Reshaping a nanobody's interface with SigR

The target is the ECF RNA polymerase sigma factor SigR from Planctomycetota, or possibly one domain of it: MDAATLAQLLDQHAAALELYAAQWAPTPEDCVQEAFVELAQQRQAPKNPAAWLYRVVRNRALNAARAQRRRVGYEQIAARLRSEQQAGATHQESTVAEALAELEEESREIVMLRLWSGLTWREIAEVSGVPASSAQRCYAEALLQLQKLFEVKV

The starting binder is a 120-residue nanobody: QVQLQESGGGLVQPGGSLRLSCAASGSISNILSMGWYRQDPGKGRELVALILGGKRILYAGSVKGRFTISRDNAKNTVYLEMSSLKPEDTAVYYCNAQLENSSDDGGQFWGQGTQVTVSS

In silico complex, binder last:
């Protein structure tokens, strides 16, 4: 894969990949960097480089989490999504970081893939190991859960 | 099949305001979410604001309190009212709709994008 294509993929995907890896890895940037190094070494470009990157980053982040016997989770995700906060939220409004914190880990992964990765349901299934119809249903249920939870908690 | 058409972008000074519109047409009966993403040239798309089920609203932390998303169901149009605009808000803004769909790749649709430029 030529350097211009790698640079374009990095510019397009690195931030979203780091956010995704932050669910597990203490240093998500390392997971993403290593995935791009591995991509550069492929003899043939993957059919779908974005989906390939998400799968590799996921595997590296999970391995890093096991090696350190910890899960990083909500606080690291919130820090990466945070830029500026202002008061005034109603019970029907929240930040994306707050919504992600309300989800179980499995649902959060599917929601993050759908919202940021640009992947099809089939590709999300390949990355996450959840069958495509199950991933789509999980996403719809997670969104309805977020809507219902915020309405009830007030 | 859904078509999304954005409008309302432009050049504005820091601290200024803009209103973006996205009109949806076609087969839109099963909308799970509608929202706005933004993208710097050559970068990935960042979620800005999302309406879930026509009621629940999520914002990126960087825009909460400054941007307001709303939807007019009668017109199948979603709006993004942007105020207190900063140079960092400069991007192409894309409308997104996600419909309930059982197909492998169905149910996600994008507009063509509208440029917002915030510069002094």
């Amino acid at each position: 894969m030529d350097a211009a294509t790698l640079a374009q993929l990095l510019d397009q995907h690195a931030a979203a990949l780091e956010l995704y890896a932050a669910q597990w890895a203490p240093t998500p940037e390392d997971c993403v960097q290593e995935a791009f190094v591995e991509l550069a070494q492929q003899r043939q470009a993957p059919k779908n480089p974005a989906a390939w990157l998400y799968r590799v980053v996921r595997n590296r982040a999970l391995n890093a989490a096991r090696a350190q016997r910890r899960r990083v989770g909500y606080e690291q995700i919130a820090a990466r999504l945070r830029s500026e906060q202002q008061a005034g939220a109603t019970h029907q409004e929240s930040t994306v970081a707050e919504a992600l914190a309300e989800l179980e880990e499995e649902s959060r992964e599917i929601v993050m893939l759908r919202l940021w990765s640009g992947l099809t349901w089939r590709e999300i299934a390949e990355v996450s190991g959840v069958p495509a119809s199950s991933a789509q249903r999980c996403y719809a249920e997670a969104l309805l859960q977020l809507q219902k939870l915020f309405e009830v908690k007030v | 099949q859904v078509q999304l058409q954005e409008s309302g972008g432009g050049l504005v000074q820091p601290g200024g305001s803009l209103r973006l519109s996205c009109a949806a047409s076609g087969s839109i009966s099963n909308i799970l979410s509608m929202g706005w993403y933004r993208q710097d040239p050559g970068k990935g798309r960042e979620l800005v604001a999302l309406i879930l089920g026509g009621k629940r609203i999520l914002y990126a932390g960087s825009v909460k309190g400054r941007f307001t998303i709303s939807r007019d169901n009668a017109k199948n149009t979603v709006y993004l009212e942007m105020s207190s605009l900063k140079p960092e808000d400069t991007a192409v803004y894309y409308c997104n709709a996600q419909l309930e769909n059982s197909s492998d790749d169905g149910g996600q649709f994008w507009g063509q994008g509208t440029q917002v430029t915030v510069s002094s």

The site is mostly helical. It offers hydrophobic side chains such as L115, L143, L146 and F150, the arginines R114 and R122, and a loop running through E93, S94 and T95. The nanobody meets it with its three binding loops, CDR1 to CDR3, and part of its framework. Numbering is sequential along each chain and follows no antibody scheme.

All structures and outcomes here are computed, and none has been checked by experiment. Each design is made from the best one so far, called the template, and compared with it.

The first design is L52F+Y59K+G107Y. In CDR2, L52 rests against target L143 and L146, while Y59 lies on target E93 and pairs its backbone with S94 and V96. In CDR3, G107 grazes target R114. For this binder, the combination is predicted to hinder binding. No reliable bound structure emerges, so crowding by the added rings is only one possible cause.

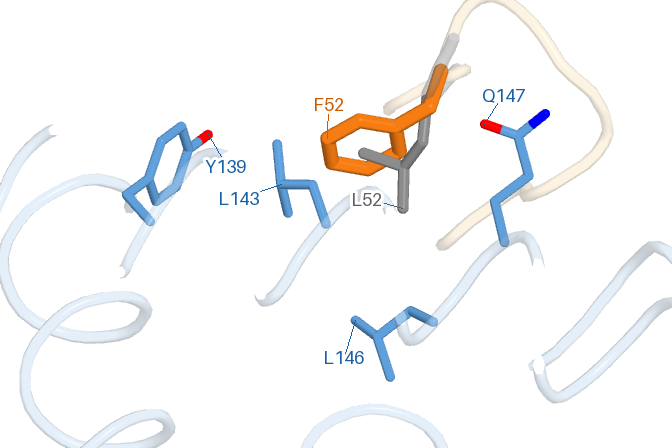
L52F overlaid on the template's pose near target Y139, L143, L146 and Q147, with the old side chain gray, the new one orange and target residues blue. Here and below, any dashes link polar atoms that lie close in one sampled model; the text follows the consensus of the predictions, so the two can differ.

L52Q changes only the leucine that meets target L143 and L146. The predicted verdict is reduced affinity. The glutamine's position is uncertain, but a polar amide is probably a poor partner for two leucines, which offer no hydrogen bonds through their side chains.

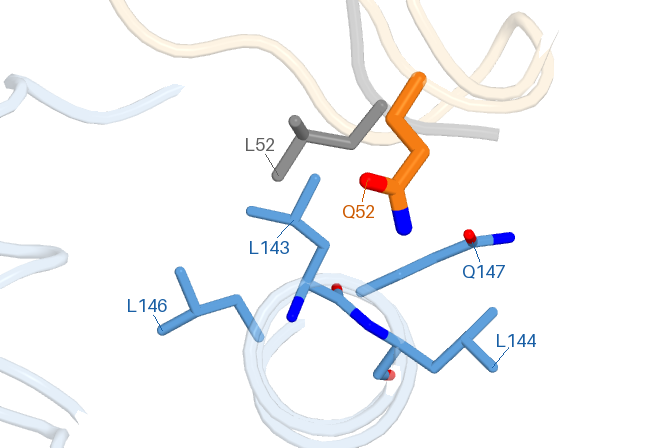
L52Q overlaid on the template's pose, with target L143, L144, L146 and Q147.

K55L replaces a CDR2 lysine that forms a salt bridge with target E151. There is reason to expect that this makes binding weaker. The complex cannot be modelled with confidence. Leucine plausibly gives up the charge pairing and offers nothing useful in exchange.

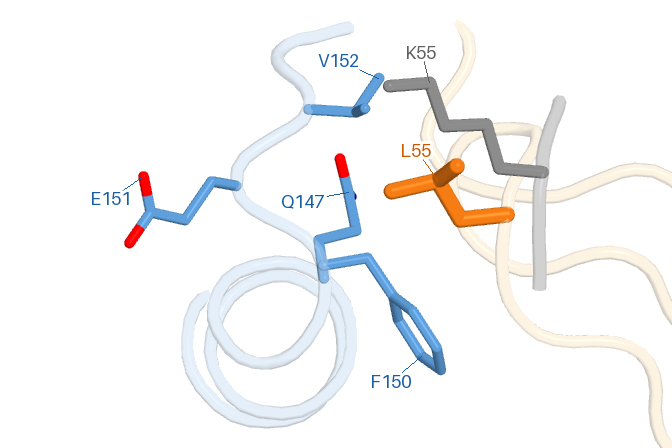
K55L beside target Q147, F150, E151 and V152.

S33T+Y59S+G106V reaches into all three loops. Binder S33 brushes target Y139 and L143, Y59 lies along the target's E93 loop, and G106 just reaches target R114 and W121. In this binder, the trio is predicted to hinder binding. Losing the tyrosine ring may matter, but without a dependable structure or separate changes, the cause stays open.

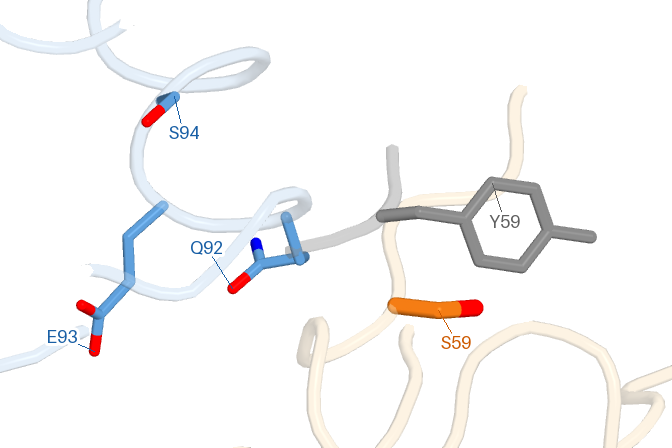
Y59S beside target Q92, E93 and S94.

R56Y puts an aromatic ring in place of the CDR2 arginine that leans on target Q147 and F150. The prediction marks it as affinity-reducing. Where the tyrosine settles is unclear. A rigid ring may fit poorly in a space that the flexible arginine can bend through.

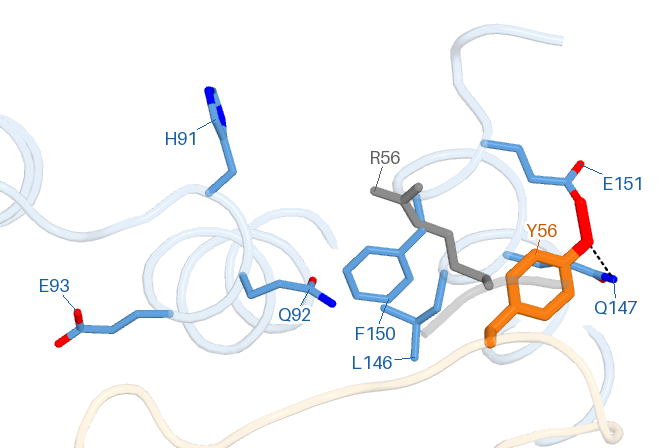
R56Y among target residues including E93, L146, Q147 and F150.

I57L alters a CDR2 residue that touches target E93 and forms backbone hydrogen bonds with Q92 and S94. Weaker binding is expected, and the binder's placement becomes uncertain. Isoleucine branches close to the backbone and favors extended strands, so it may support this pairing better than leucine does.

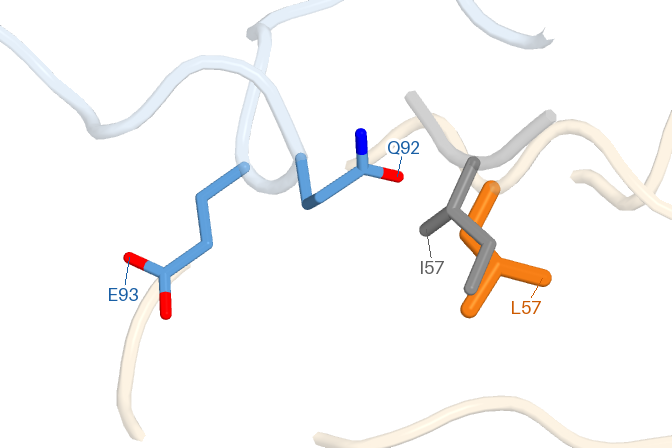
I57L next to target Q92 and E93.

L50M swaps the CDR2 leucine that sits against target L115 for methionine. For this binder, the swap is predicted to hinder binding. There are no trustworthy new contacts to inspect, though a longer, more flexible chain could make a less snug partner for L115.

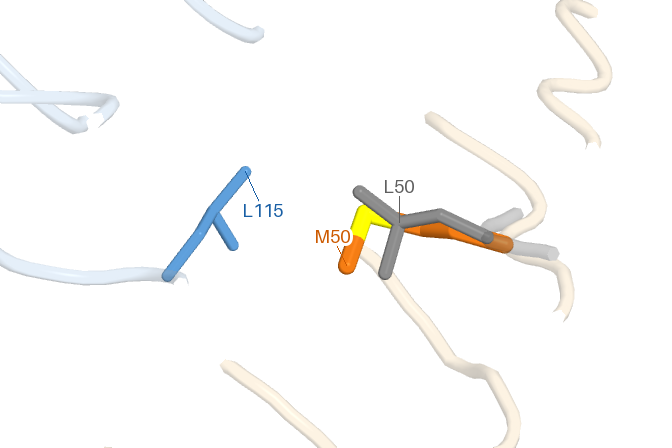
L50M facing target L115.

In S33V+R56K+L58F, the outgoing serine lightly touches target Y139 and L143, the arginine meets Q147 and F150, and the leucine meets V96 and A99. The computed verdict is lower affinity. The design finds no convincing bound arrangement, and the loss cannot be assigned to any one change.

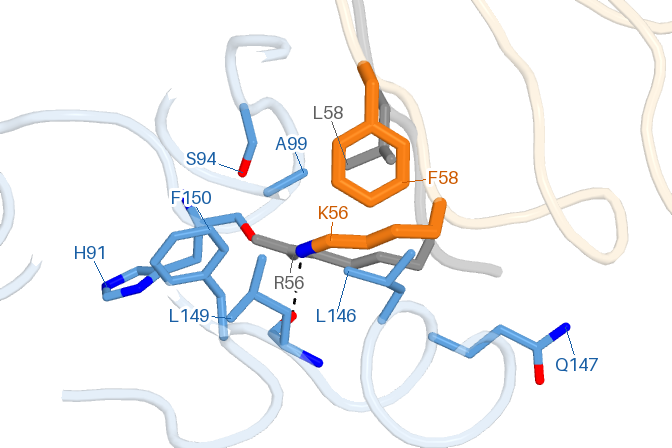
R56K+L58F among target residues including S94, A99, L146 and F150.

N101L+D104K+G107W reworks CDR3. Binder N101 skims target Q136, D104 pairs its backbone with target W121, and G107 grazes target R114. There is reason to expect weaker binding from this set. Its geometry is unresolved, but turning an acid into a base near the target's arginines could be unfavorable, as could the bulk of tryptophan.

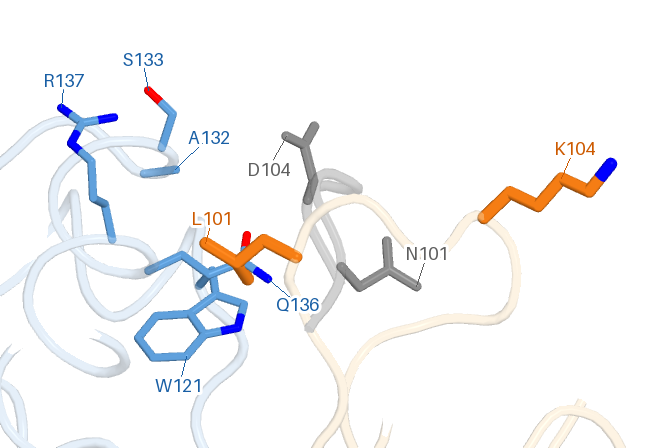
N101L+D104K overlaid on the template's pose, with target W121, A132, S133, Q136 and R137.

Y59R+N101K+S103G replaces the tyrosine lying on target E93 and two CDR3 residues with faint contacts: both reach target Q136, and the serine also reaches W121. Together these changes are predicted to hinder binding. An arginine near E93 might look attractive, but no reliable structure supports such a pairing or explains the loss.

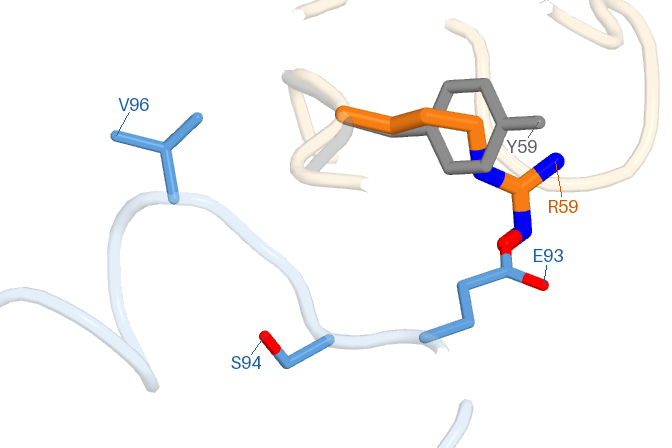
Y59R beside target E93, S94 and V96.

L50G+L52G+G106A removes the side chains that contact target L115, L143 and L146, and adds a methyl group where CDR3 brushes target R114 and W121. The prediction classes this as affinity-reducing. The binder has no well-defined placement, most likely because two glycines leave the hydrophobic surface uncovered and loosen CDR2.

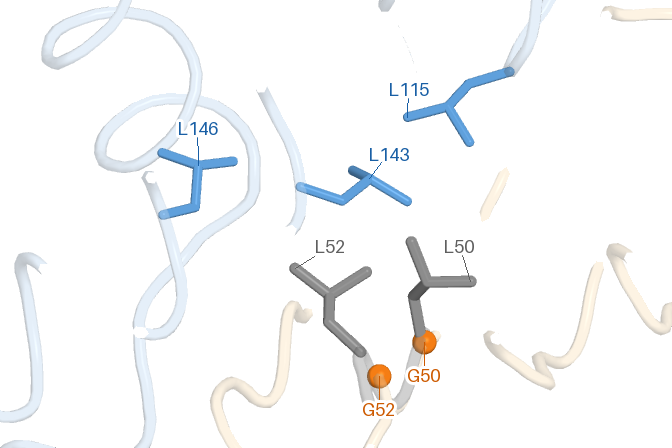
L50G+L52G overlaid on the template's pose, with target L115, L143 and L146.

K55R+S102T+D105L changes the lysine paired with target E151, a serine at the edge of target Q136, and an aspartate resting on target T120. Binding is expected to be weaker, so the starting nanobody remains the template. The new contacts are uncertain. Removing the CDR3 acid is the biggest chemical shift, but it is not tested alone.

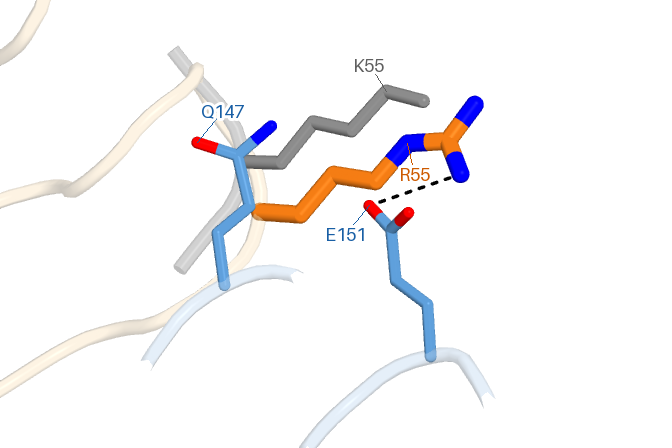
K55R near target Q147 and E151.

Q98E puts a negative charge on a CDR3 residue that hydrogen-bonds to target R114 and Y139 and lies against the Y139 ring. For this binder, Q98E is predicted to help binding greatly, and the design becomes the template.

Binder E98 stays against Y139 and now forms a salt bridge with R114, while binder L52 gains contact with target Q147. Glutamate has nearly the same shape as glutamine, so it can occupy the same space. The gain probably comes from a better match to the R114 and Y139 patch, achieved here through charge, along with a better-seated binder overall.

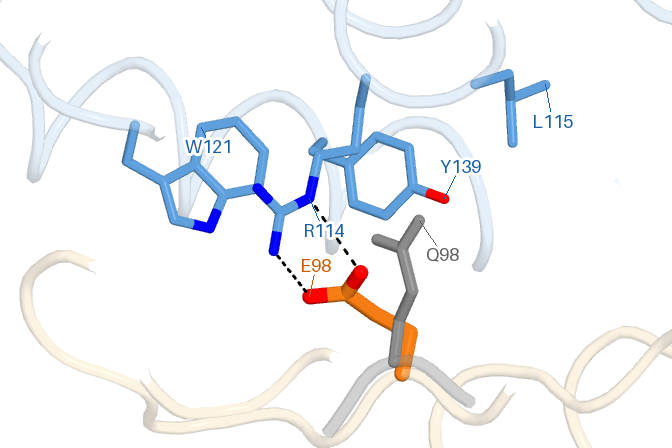
Q98E with target R114, L115, W121 and Y139.

K55G removes a lysine side chain that, in the new template, makes only glancing contact with target Q92, Q147 and E151. The predicted verdict is enhanced affinity, and K55G joins Q98E in the template.

The glycine itself hardly meets Q147, but the backbones of its neighbors, G54 and R56, now hydrogen-bond to that target residue. Some contacts go: binder K43 with target D11, L52 with Q147, and the I57 backbone bond to Q92. Glycine can adopt backbone angles that other residues find costly, which may let the turn settle around Q147. That would also fit the earlier result with leucine, which offers no such freedom, although that template was different.

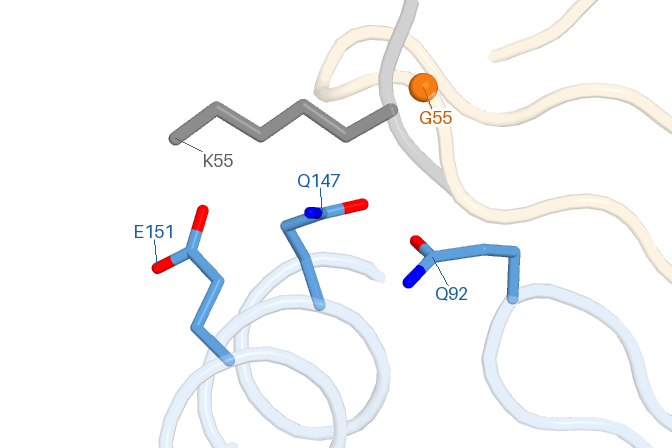
K55G near target Q92, Q147 and E151.

R56A+L58F+D104E changes both CDR2 and CDR3. Binder R56 currently forms a salt bridge with target E102, hydrogen-bonds with S94, L146 and Q147, and leans on F150. Binder L58 touches target V96 and A99, and binder D104 pairs its backbone with target W121. There is reason to expect that the combination makes binding stronger, and all three changes are carried forward.

Alanine gives up the arginine's polar side-chain contacts but keeps the backbone bond to Q147 and sits against Q147 and F150. The phenylalanine spans target S94, T95, V96, A99, L146 and F150. The longer acid at 104 keeps the W121 bond, reaches target A132, and adds a salt bridge and a backbone bond with R122. Elsewhere, binder L52 regains Q147, and binder E98 and Q108 engage R114 more closely.

Shrinking residue 56 may make room for the ring at 58, which would fit the poorer showing of L58F alongside R56K and S33V. Still, the templates differ, and no single change can take the credit.

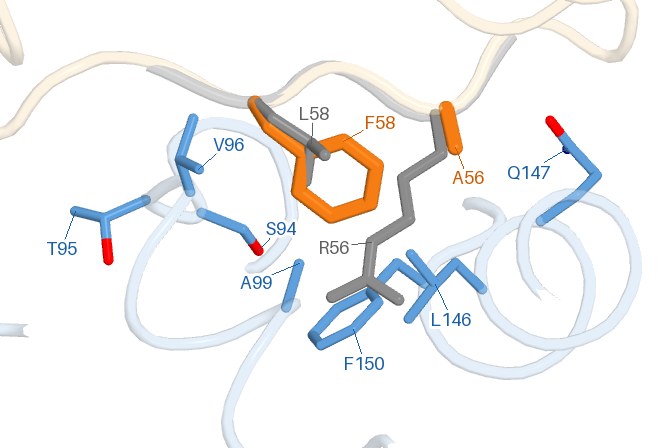
R56A+L58F with target S94, T95, V96, A99, L146, Q147 and F150.

L52M+G54S+F58P alters the leucine against target L143, L146 and Q147, the glycine whose backbone bonds to Q147, and the ring that bridges the V96 and F150 surfaces. For this binder, the set is predicted to hinder binding severely.

The nanobody shifts. Its M52 keeps only target L143, S54 merely grazes Q147, and P58 scarcely reaches V96. The backbone bonds from binder G55 and A56 to Q147 disappear, and framework L47 moves from target V96 to L115. Proline cannot fill the ring's space and may distort the strand, though the other two changes could contribute.

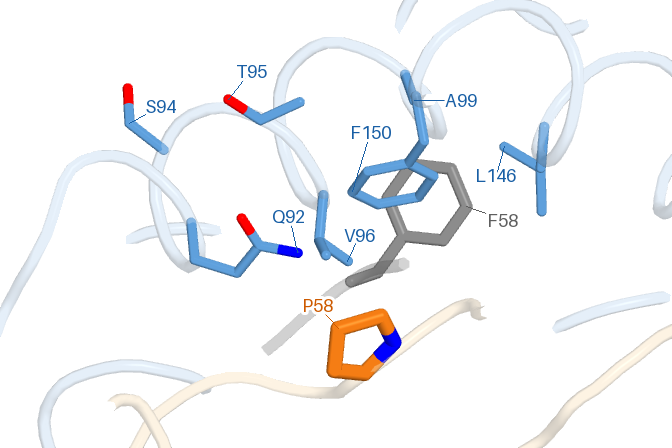
F58P among target residues including S94, V96, A99, L146 and F150.

L52I+G54I+E100D changes the same leucine and glycine, which face the target helix from L143 to Q147, plus a CDR3 glutamate with no lasting target contact. The prediction is a large loss of affinity, with no credible bound structure. A bulky, branched residue at 54 may strain the turn, but its effect cannot be separated from the others.

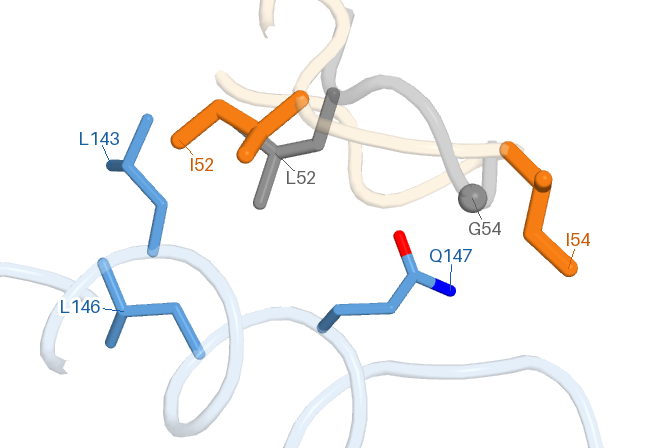
L52I+G54I overlaid on the template's pose, with target L143, L146 and Q147.

E98I replaces the binder glutamate that lies against target R114 and Y139 and forms a salt bridge with the arginine. There is reason to expect that binding is neither much stronger nor much weaker, and the template keeps E98.

Isoleucine loses the salt bridge but still touches both residues. New hydrogen bonds link binder S33 to target Y139 and the binder N101 backbone to target Q136, while F58 loses target L146 and G106 loses its bond to R114. The charge therefore seems dispensable in this template, perhaps because nonpolar contact and small rearrangements compensate.

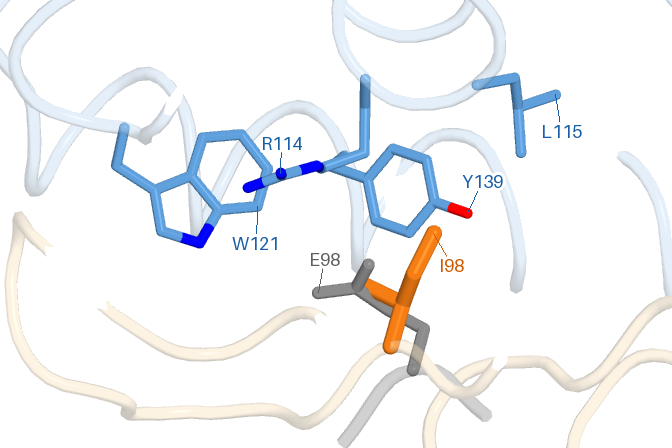
E98I with target R114, L115, W121 and Y139.

The best design overall is K55G+R56A+L58F+Q98E+D104E. Its interface is modelled with confidence, and it is predicted to bind far better than the starting nanobody.

Its sequence is: QVQLQESGGGLVQPGGSLRLSCAASGSISNILSMGWYRQDPGKGRELVALILGGGAIFYAGSVKGRFTISRDNAKNTVYLEMSSLKPEDTAVYYCNAELENSSEDGGQFWGQGTQVTVSS

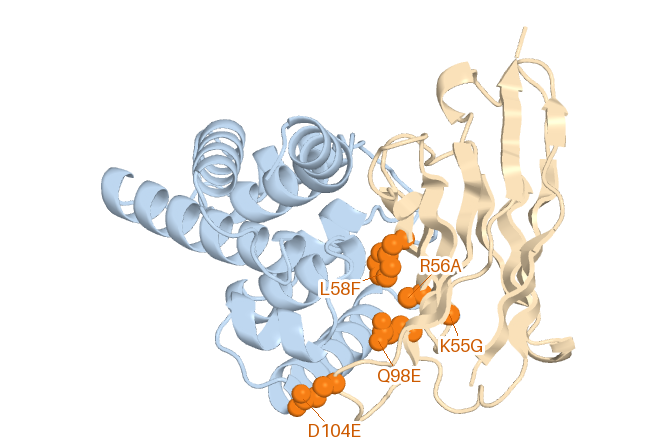
The whole final complex, with the target pale blue, the binder pale orange and side chains that differ from the start as orange spheres.

The predictions favor a binder whose CDR2 covers the target's hydrophobic surface: leucine at 52 against L143 and L146, and phenylalanine at 58, accompanied by a small residue at 56, between V96 and F150. They favor glycines at 54 and 55, where the backbone bonds to target Q147, and keeping Y59 along the target's E93 loop. In CDR3, position 98 needs a side chain that fits against target R114 and Y139. Glutamate gives the largest predicted gain from a single change, and isoleucine does about as well in the improved template. Acids at 104 and 105 complement target R122.

The predictions argue against a polar residue at 52, leucine at 55, tyrosine at 56, and even the mild swaps L50M and I57L. Proline at 58, side chains at 54, replacements for Y59, and added positive charge or bulk at glycines in CDR3 also look best avoided, although each appears only alongside other changes.